Refining a nanobody against a YlxR family protein

A lysine at the edge of a partly nonpolar patch is the landmark of this site, on a YlxR family protein from the Terrabacteria group. The starting nanobody meets both lysine and patch with its CDR3 loop.

Target: MTRKKHKPQRTCIVCRETQDKRALIRVVRTPEGRIIIDPTGKANGRGAYLCHQQSCWQKGLQKKLLANALKITPSAEDVVALQEYLDTKLAEV

Starting nanobody: QVQLVESGGGLVQAGGTLKLSCAASGSISDRVSEAWYRQAPGKQRELVASIHTKGREVYADSVKGRFTISKDNAENTLYLRMNSLKPEDTAVYYCKAFGENDDLYLFYWGQGTQVTVSS

Predicted starting complex, target first:
């Protein structure tokens, strides 16, 4: 019997649109309190999801969106790493 | 409000050197990092190098050992020294700044400067 698979869905913290979680970028708070990109979706910790679309993360990001989703205020250094990842993984427009 | 202006691009022979500058006009809140990106025709934009407020530098593998990012805080200017240039380095080069204020993480882009490396 072929294994049946439900496609889990997640909501982008910025635009609030729901999509297959594999279409989103997962950001995770590690046990050490760092914020990192989790491309596999398997890292331990509380996660938040972002679209690849520029409208969701370019020009500015409210600090409390990340803090509410991750239950920690990210360091600015960790946000830099997130932004660098997003700038190189832009969705085709 | 804030404007980043790149300069120093141009035509150079392979093996040559260029130094790009990115001057900020206007006030950026607390700066966190600054970076150079590039985009060749028909390709995706890629990070070339970044420098963070604590001095940490990151380079793309394709430019390590050849390119050096630096910042002059007194002049509010970001630099990219490009040595041993190759035709593959031909692209529009963009400056990016990341800053923050009490409420927002803020992202600024320059309009780009063309670098063309001929054989």
């Amino acid at each position: 019997m072929t294994r049946k698979k439900h496609k889990p869905q997640r909501t982008c913290i910025v635009c609030r649109e729901t999509q297959d979680k594999r279409a989103l970028i997962r950001v995770v708070r590690t046990p050490e309190g760092r914020i990192i990109i989790d491309p596999t979706g398997k890292a331990n910790g509380r996660g938040a999801y972002l679209c690849h679309q520029q409208s969701c993360w370019q020009k500015g990001l409210q600090k409390k969106l990340l803090a509410n989703a991750l239950k920690i205020t990210p360091s600015a250094e960790d946000v830099v790493a997130l932004q660098e990842y997003l700038d190189t993984k832009l969705a085709e427009v | 409000q804030v404007q980043l202006v790149e300069s120093g691009g141009g035509l150079v022979q392979a093996g040559g050197t260029l130094k790009l500058s990115c001057a900020a006009s206007g006030s950026i809140s607390d700066r966190v990092s600054e970076a150079w990106y590039r985009q060749a025709p028909g390709k995706q934009r890629e990070l070339v190098a970044s420098i963070h407020t604590k001095g940490r530098e990151v380079y793309a593998d394709s430019v390590k050992g050849r390119f050096t990012i630096s910042k002059d805080n007194a002049e509010n200017t970001l630099y990219l020294r490009m040595n041993s240039l190759k035709p593959e380095d031909t692209a529009v080069y963009y400056c990016k700044a990341f800053g923050e204020n009490d409420d927002l993480y803020l992202f600024y882009w320059g309009q780009g400067t063309q670098v063309t490396v001929s054989s």

All structures and binding effects here come from evaluating computer-generated interfaces, and none is measured. Numbering runs sequentially along each chain and follows no antibody scheme.

The lysine is target K63. The patch includes target P74, A76, V79 and V80, and the helix bearing the last three also presents E77, Q83, E84, D87 and T88. Replacements are always in the binder, and each design is built on and compared with the baseline, the best so far.

Design 1. L104->N replaces a CDR3 leucine that rests against target Q62. Computed for this replacement: tighter binding to the target. The asparagine only grazes target L61, Q62 and K63, but binder F107 gains a backbone hydrogen bond with target K59. A polar residue may suit these polar surroundings and let the loop settle differently. This becomes the baseline.

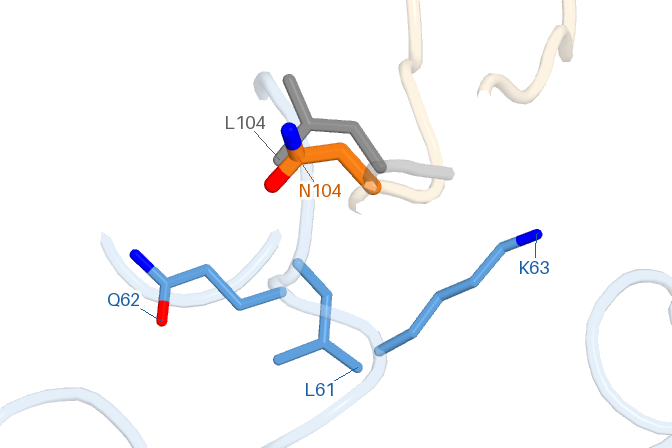
L104->N beside target L61, Q62 and K63, with the old side chain gray, the new one orange and target residues blue. These views use one predicted model apiece and draw its polar contacts as dashes; the text counts only contacts that most of the models share.

Design 2. S50->P/K96->R/F107->H alters a CDR2 hydrogen bond to target E84, a CDR3 salt bridge with D87, and a CDR3 ring lying along W57 to G60 and Q83. As a result, predicted affinity decreases. Proline touches E84 but cannot donate a hydrogen bond, arginine does not keep the salt bridge, and histidine merely brushes Q83. The pose shifts and CDR3 loses backbone bonds to target L61 and K63. Any of these losses could contribute, and the baseline stays.

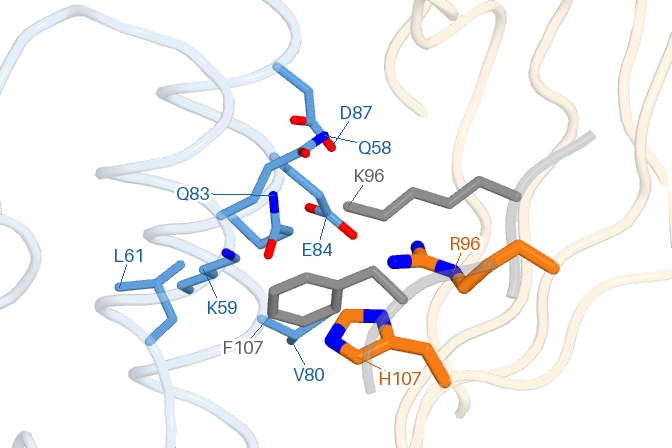
F107->H and K96->R with target Q58, K59, L61, V80, Q83, E84 and D87.

Design 3. In V58->F/E100->D/Y105->F, the CDR2 valine has no steady contact, and the CDR3 glutamate pairs with target K63. The tyrosine lies against target L61, K63 and V79 and hydrogen-bonds to the L61 and P74 backbones. In silico, these replacements should raise affinity. F58 now covers target E84 and T88, D100 keeps the salt bridge and touches A76, and F105 sits among Q62, K63, P74, A76 and V79. The nanobody shifts, bringing framework Q44 and R45 to target Q54 and L47 to D87, while binder S50 and K96 lose their bonds to E84 and D87. Added packing plausibly outweighs the lost polar bonds, though no replacement can be credited alone. All three carry forward.

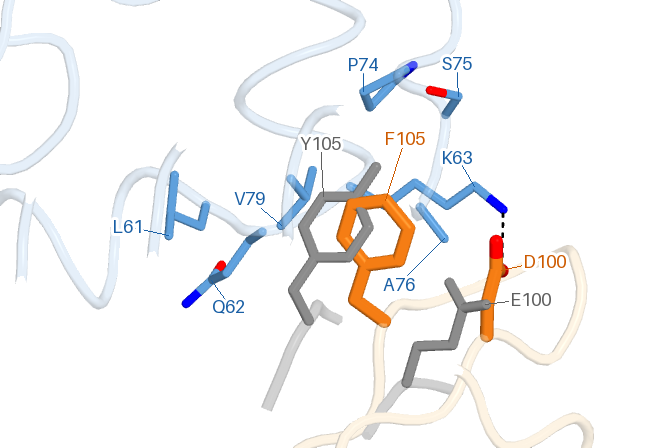
Y105->F and E100->D with target L61, Q62, K63, P74, S75, A76 and V79.

Design 4. H52->T/D102->N changes a CDR2 histidine that touches target V80 and hydrogen-bonds to E84, and a CDR3 aspartate whose backbone bonds to K63. Predicted effect on affinity: beneficial. Threonine hardly reaches V80, and asparagine keeps the backbone bond, so the contacts do not explain the gain. Both replacements join the baseline.

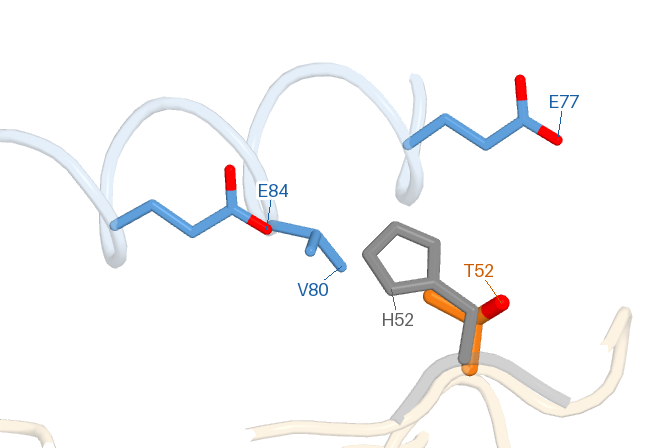
H52->T with target E77, V80 and E84.

Design 5. F105->D puts a carboxylate in place of the ring nestled among target K63, P74, A76 and V79. Computed for this replacement: much weaker binding, with no reliable pose. Even with a lysine nearby, this spot appears to need nonpolar bulk. Aspartate is too short to fill it and costly to strip of water. The baseline keeps F105.

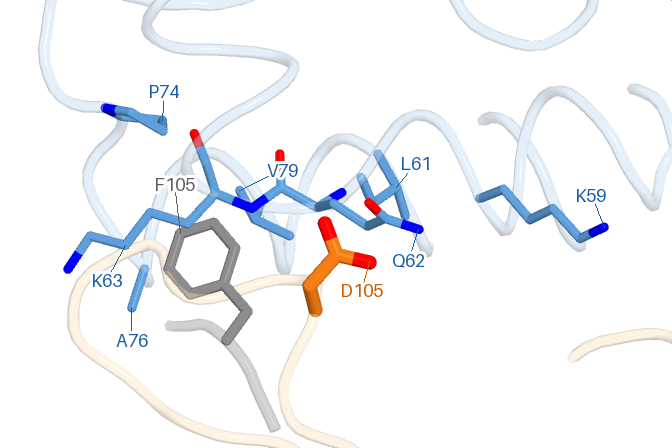
F105->D, overlaid on the baseline pose, with target K59, L61, Q62, K63, P74, A76 and V79.

Design 6. R56->N/D100->F/D103->E involves the CDR2 salt bridge to target E84, the CDR3 salt bridge to K63, and an aspartate that skims K63 and K64. As a result, predicted affinity falls sharply, and the complex has no dependable arrangement. Removing both charge pairs seems a likelier cause than lengthening a peripheral acid. The baseline stands.

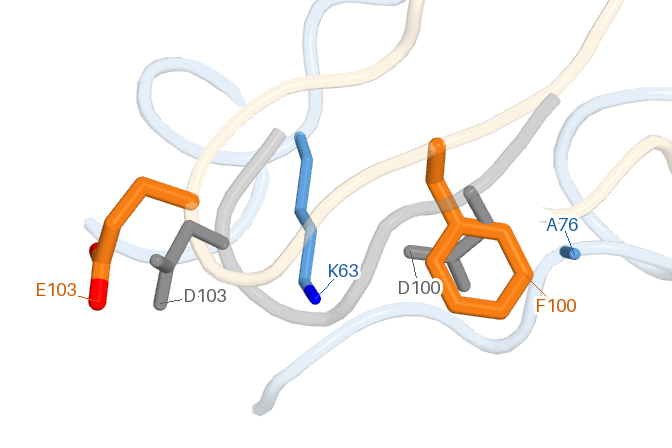
D100->F and D103->E with target K63 and A76.

Design 7. N102->Q/F105->Q/F107->V changes the residue whose backbone bonds to target K63, the ring on the nonpolar patch, and a ring now only lightly touching L61 and Q83. In silico, this should lower affinity greatly, and no trustworthy pose emerges. A polar side chain at 105 echoes design 5, although the other replacements may contribute. None is kept.

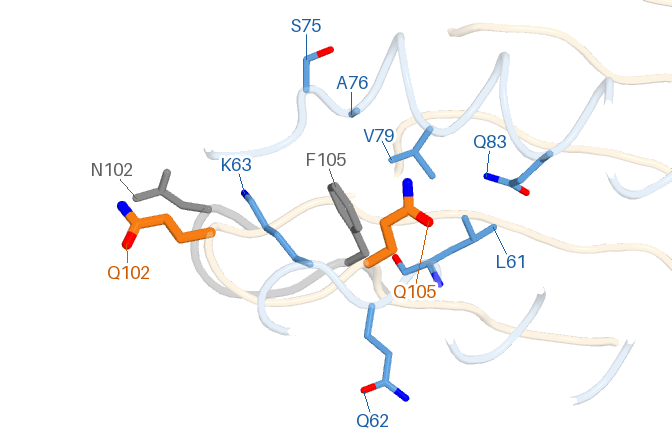
F105->Q and N102->Q, overlaid on the baseline pose, with target L61, Q62, K63, S75, A76, V79 and Q83.

Design 8. N104->W enlarges a residue in only glancing contact with target K63 and K64. Predicted effect on affinity: strongly detrimental, with the binding mode left uncertain. A position can evidently matter while touching little. The indole may crowd the loop or disturb the conformation that presents neighboring F105. Asparagine stays.

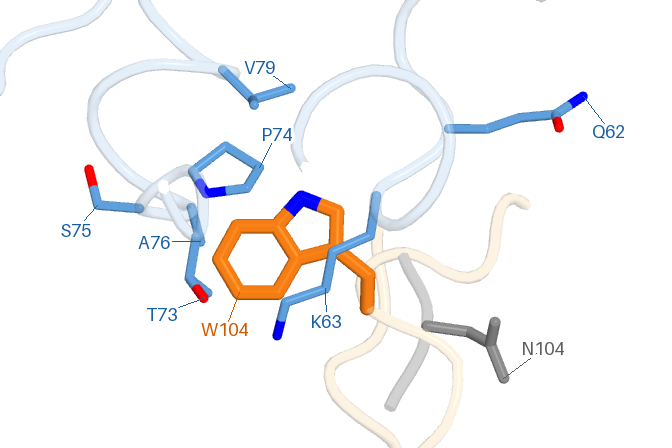
N104->W, overlaid on the baseline pose, with target Q62, K63, T73, P74, S75, A76 and V79.

Design 9. S33->M/D103->E/N104->S changes three marginal residues, one in CDR1 near target V80 and two in CDR3 near K63 and K64. Computed for this set: essentially unaltered binding. Methionine lies against V80 and Q83, binder S50 regains its bond to E84, and E103 and S104 just graze K63. The added contacts bring no net gain, but the loop seems to tolerate these conservative changes. The baseline is retained.

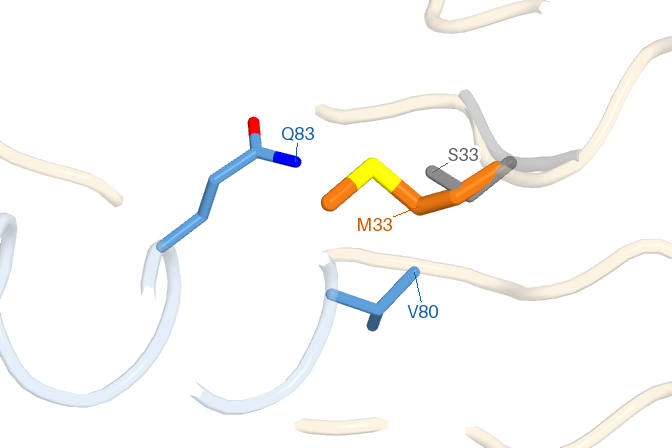
S33->M with target V80 and Q83.

Design 10. K54->S shortens a CDR2 lysine that forms a salt bridge with target E77. With this replacement, predicted affinity holds about level. Serine makes no lasting contact, so the bridge appears dispensable, perhaps because water competes well for both charges. The baseline keeps K54.

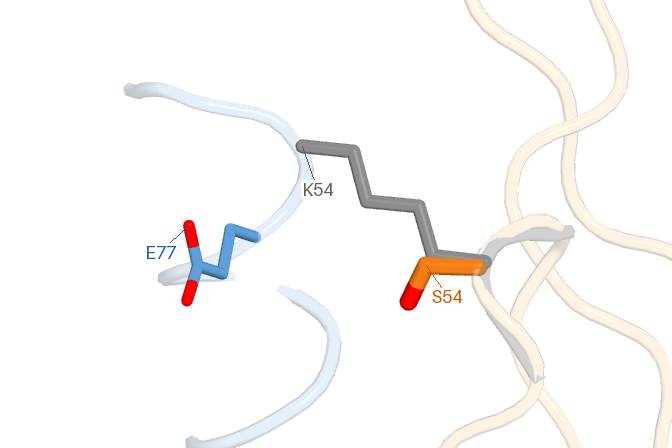
K54->S with target E77.

Design 11. D100->S/N104->F replaces the aspartate that pairs with target K63 and touches A76, along with the asparagine near K63 and K64. In silico, this should lower affinity. Serine offers K63 only a neutral hydrogen bond, phenylalanine scarcely reaches it, and the backbone bond to that lysine passes from binder N102 to N101. Either the lost charge or the bulk at 104 could be responsible. Neither is adopted.

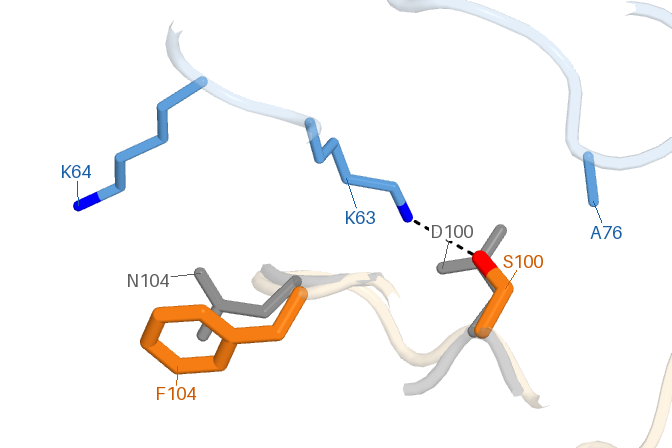
D100->S and N104->F with target K63, K64 and A76.

Design 12. F98->R/F105->I changes two CDR3 rings, the first lying on target A76, V79 and V80 and the second on K63, P74, A76 and V79. Predicted effect on affinity: severely detrimental, with no convincing pose. Arginine brings charge to a nonpolar surface, and isoleucine lacks a ring's broad face, so either could undo the packing. Both phenylalanines stay.

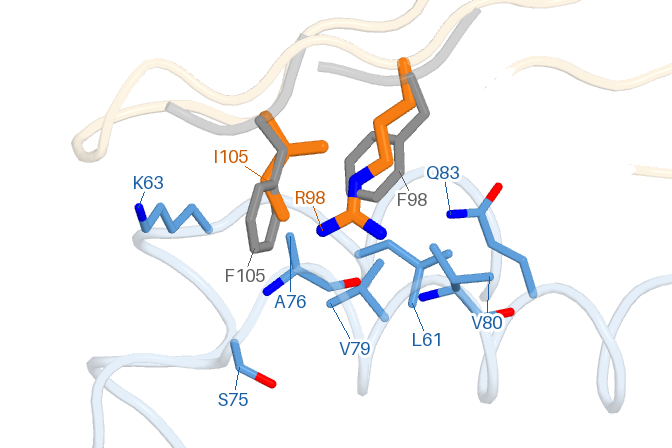
F98->R and F105->I, overlaid on the baseline pose, with target L61, K63, S75, A76, V79, V80 and Q83.

Design 13. V32->T/R56->K/F98->L makes conservative changes to a CDR1 contact with target A76, the salt bridge to E84, and the ring over A76, V79 and V80. Computed for this set: far weaker binding, without a settled pose. Preserving charge at 56 and hydrophobicity at 98 is not enough here. Shape may matter, as may the new hydroxyl at 32. The baseline is unchanged.

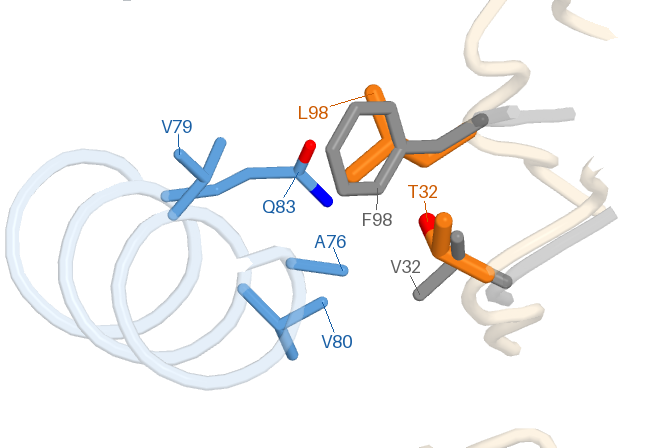
F98->L and V32->T with target A76, V79, V80 and Q83.

Design 14. R56->Y/D103->R changes the partner of target E84 and the aspartate at the fringe of K63 and K64. As a result, predicted affinity drops steeply, and the nanobody cannot be placed with confidence. Tyrosine cannot form the salt bridge, and arginine may be repelled by the lysines, but the two effects cannot be separated. Both are discarded.

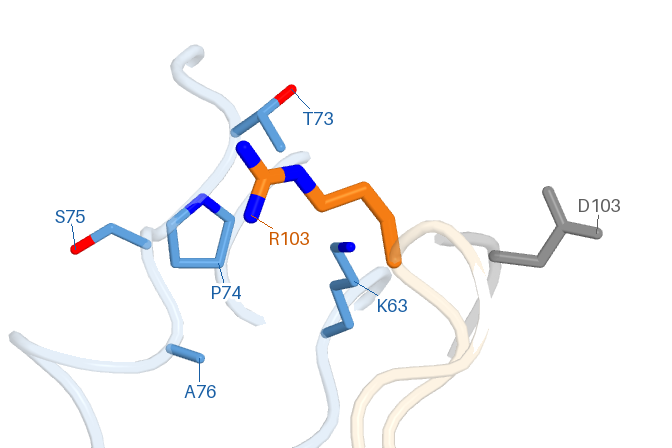
D103->R, overlaid on the baseline pose, with target K63, T73, P74, S75 and A76.

Design 15. D100->S/N104->D/F105->W alters the salt bridge to target K63, the light contact with K63 and K64, and the ring beside P74. In silico, this should reduce affinity. Serine has no steady partner, and D104 only brushes K63. Tryptophan covers Q62, K63, A76 and V79 and bonds to the L61 backbone, but misses P74. Binder K96 and F98 lose their contacts with target Q83 and A76, respectively. The larger ring fits, though perhaps at its neighbors' expense, and the missing salt bridge may also cost. The baseline remains.

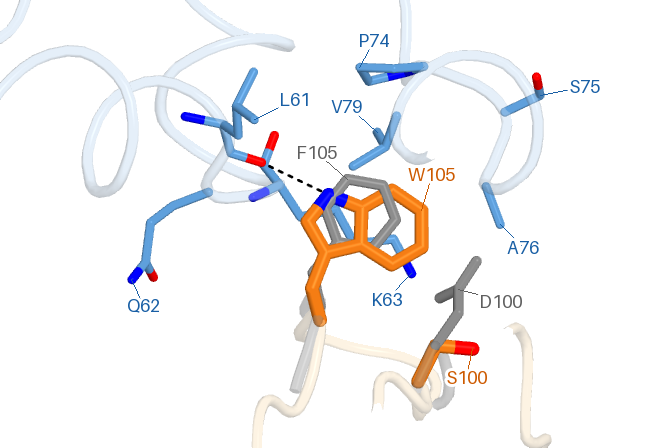
F105->W and D100->S with target L61, Q62, K63, P74, S75, A76 and V79.

Design 16. F98->E/D100->H/N104->Y replaces the ring on target A76, V79 and V80, the acid paired with K63, and the asparagine skirting K63 and K64. Predicted effect on affinity: heavily detrimental, with no credible pose. Charge on the nonpolar patch, a lost salt bridge and bulk at 104 are all plausible causes. Nothing carries forward.

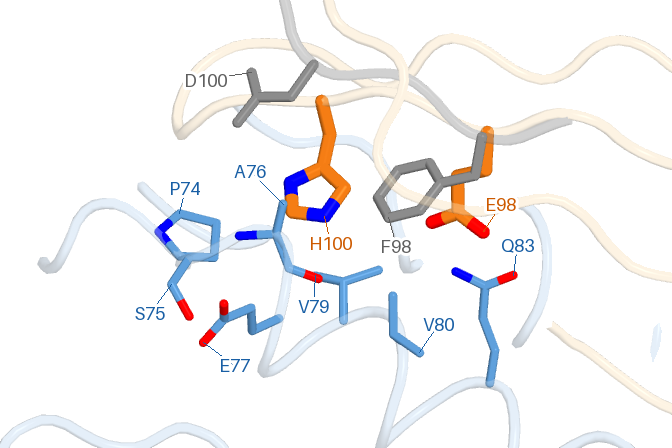
F98->E and D100->H, overlaid on the baseline pose, with target P74, S75, A76, E77, V79, V80 and Q83.

Design 17. F98->I/N102->R/F107->M changes that same ring, the residue whose backbone bonds to target K63, and the ring glancing off L61 and Q83. Computed for this set: much weaker binding. Isoleucine leaves the patch and just reaches Q83, arginine barely meets K63, and methionine has no stable contact. Binder D100 also loses target A76, although S50 bonds to E84. Uncovering the patch probably contributes, and the baseline stays.

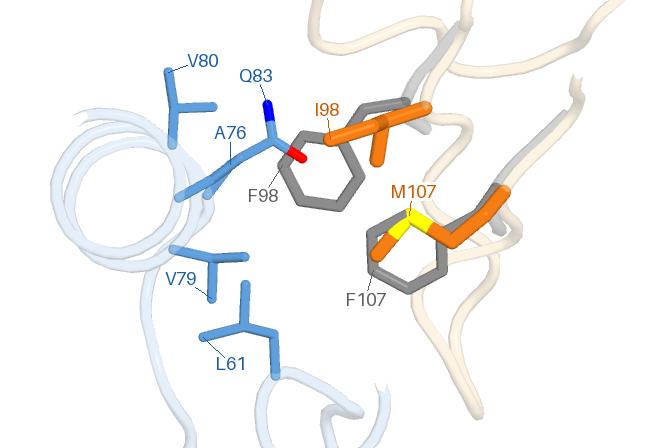
F98->I and F107->M with target L61, A76, V79, V80 and Q83.

The best overall is design 4, which carries H52->T/V58->F/E100->D/D102->N/L104->N/Y105->F. It has a confidently modelled interface and is predicted to bind far better than the starting nanobody.

Final nanobody: QVQLVESGGGLVQAGGTLKLSCAASGSISDRVSEAWYRQAPGKQRELVASITTKGREFYADSVKGRFTISKDNAENTLYLRMNSLKPEDTAVYYCKAFGDNNDNFLFYWGQGTQVTVSS

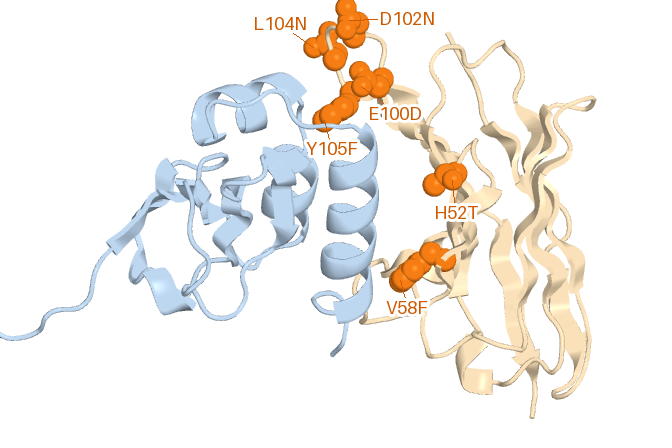
The whole final complex, with the target pale blue, the binder pale orange and side chains that differ from the start as orange spheres.

For this target, the predictions favor phenylalanines at binder 98 and 105 covering P74, A76, V79 and V80, with V32 alongside. They also favor aspartate at 100 facing target K63 and arginine at 56 facing E84, whereas the salt bridge to E77 appears optional. The evidence for 105 is direct, while 32, 56, 98 and 100 change only in combinations. Binder F58 and framework Y37 and L47 extend the modelled interface over target E84, D87 and T88, and the N102 backbone holds K63. Position 104 does best small, neutral and polar. The changes to avoid are charged or polar side chains on the nonpolar patch, aliphatic substitutes for its rings, aromatic bulk at 104, and probably positive charge beside target K63 and K64.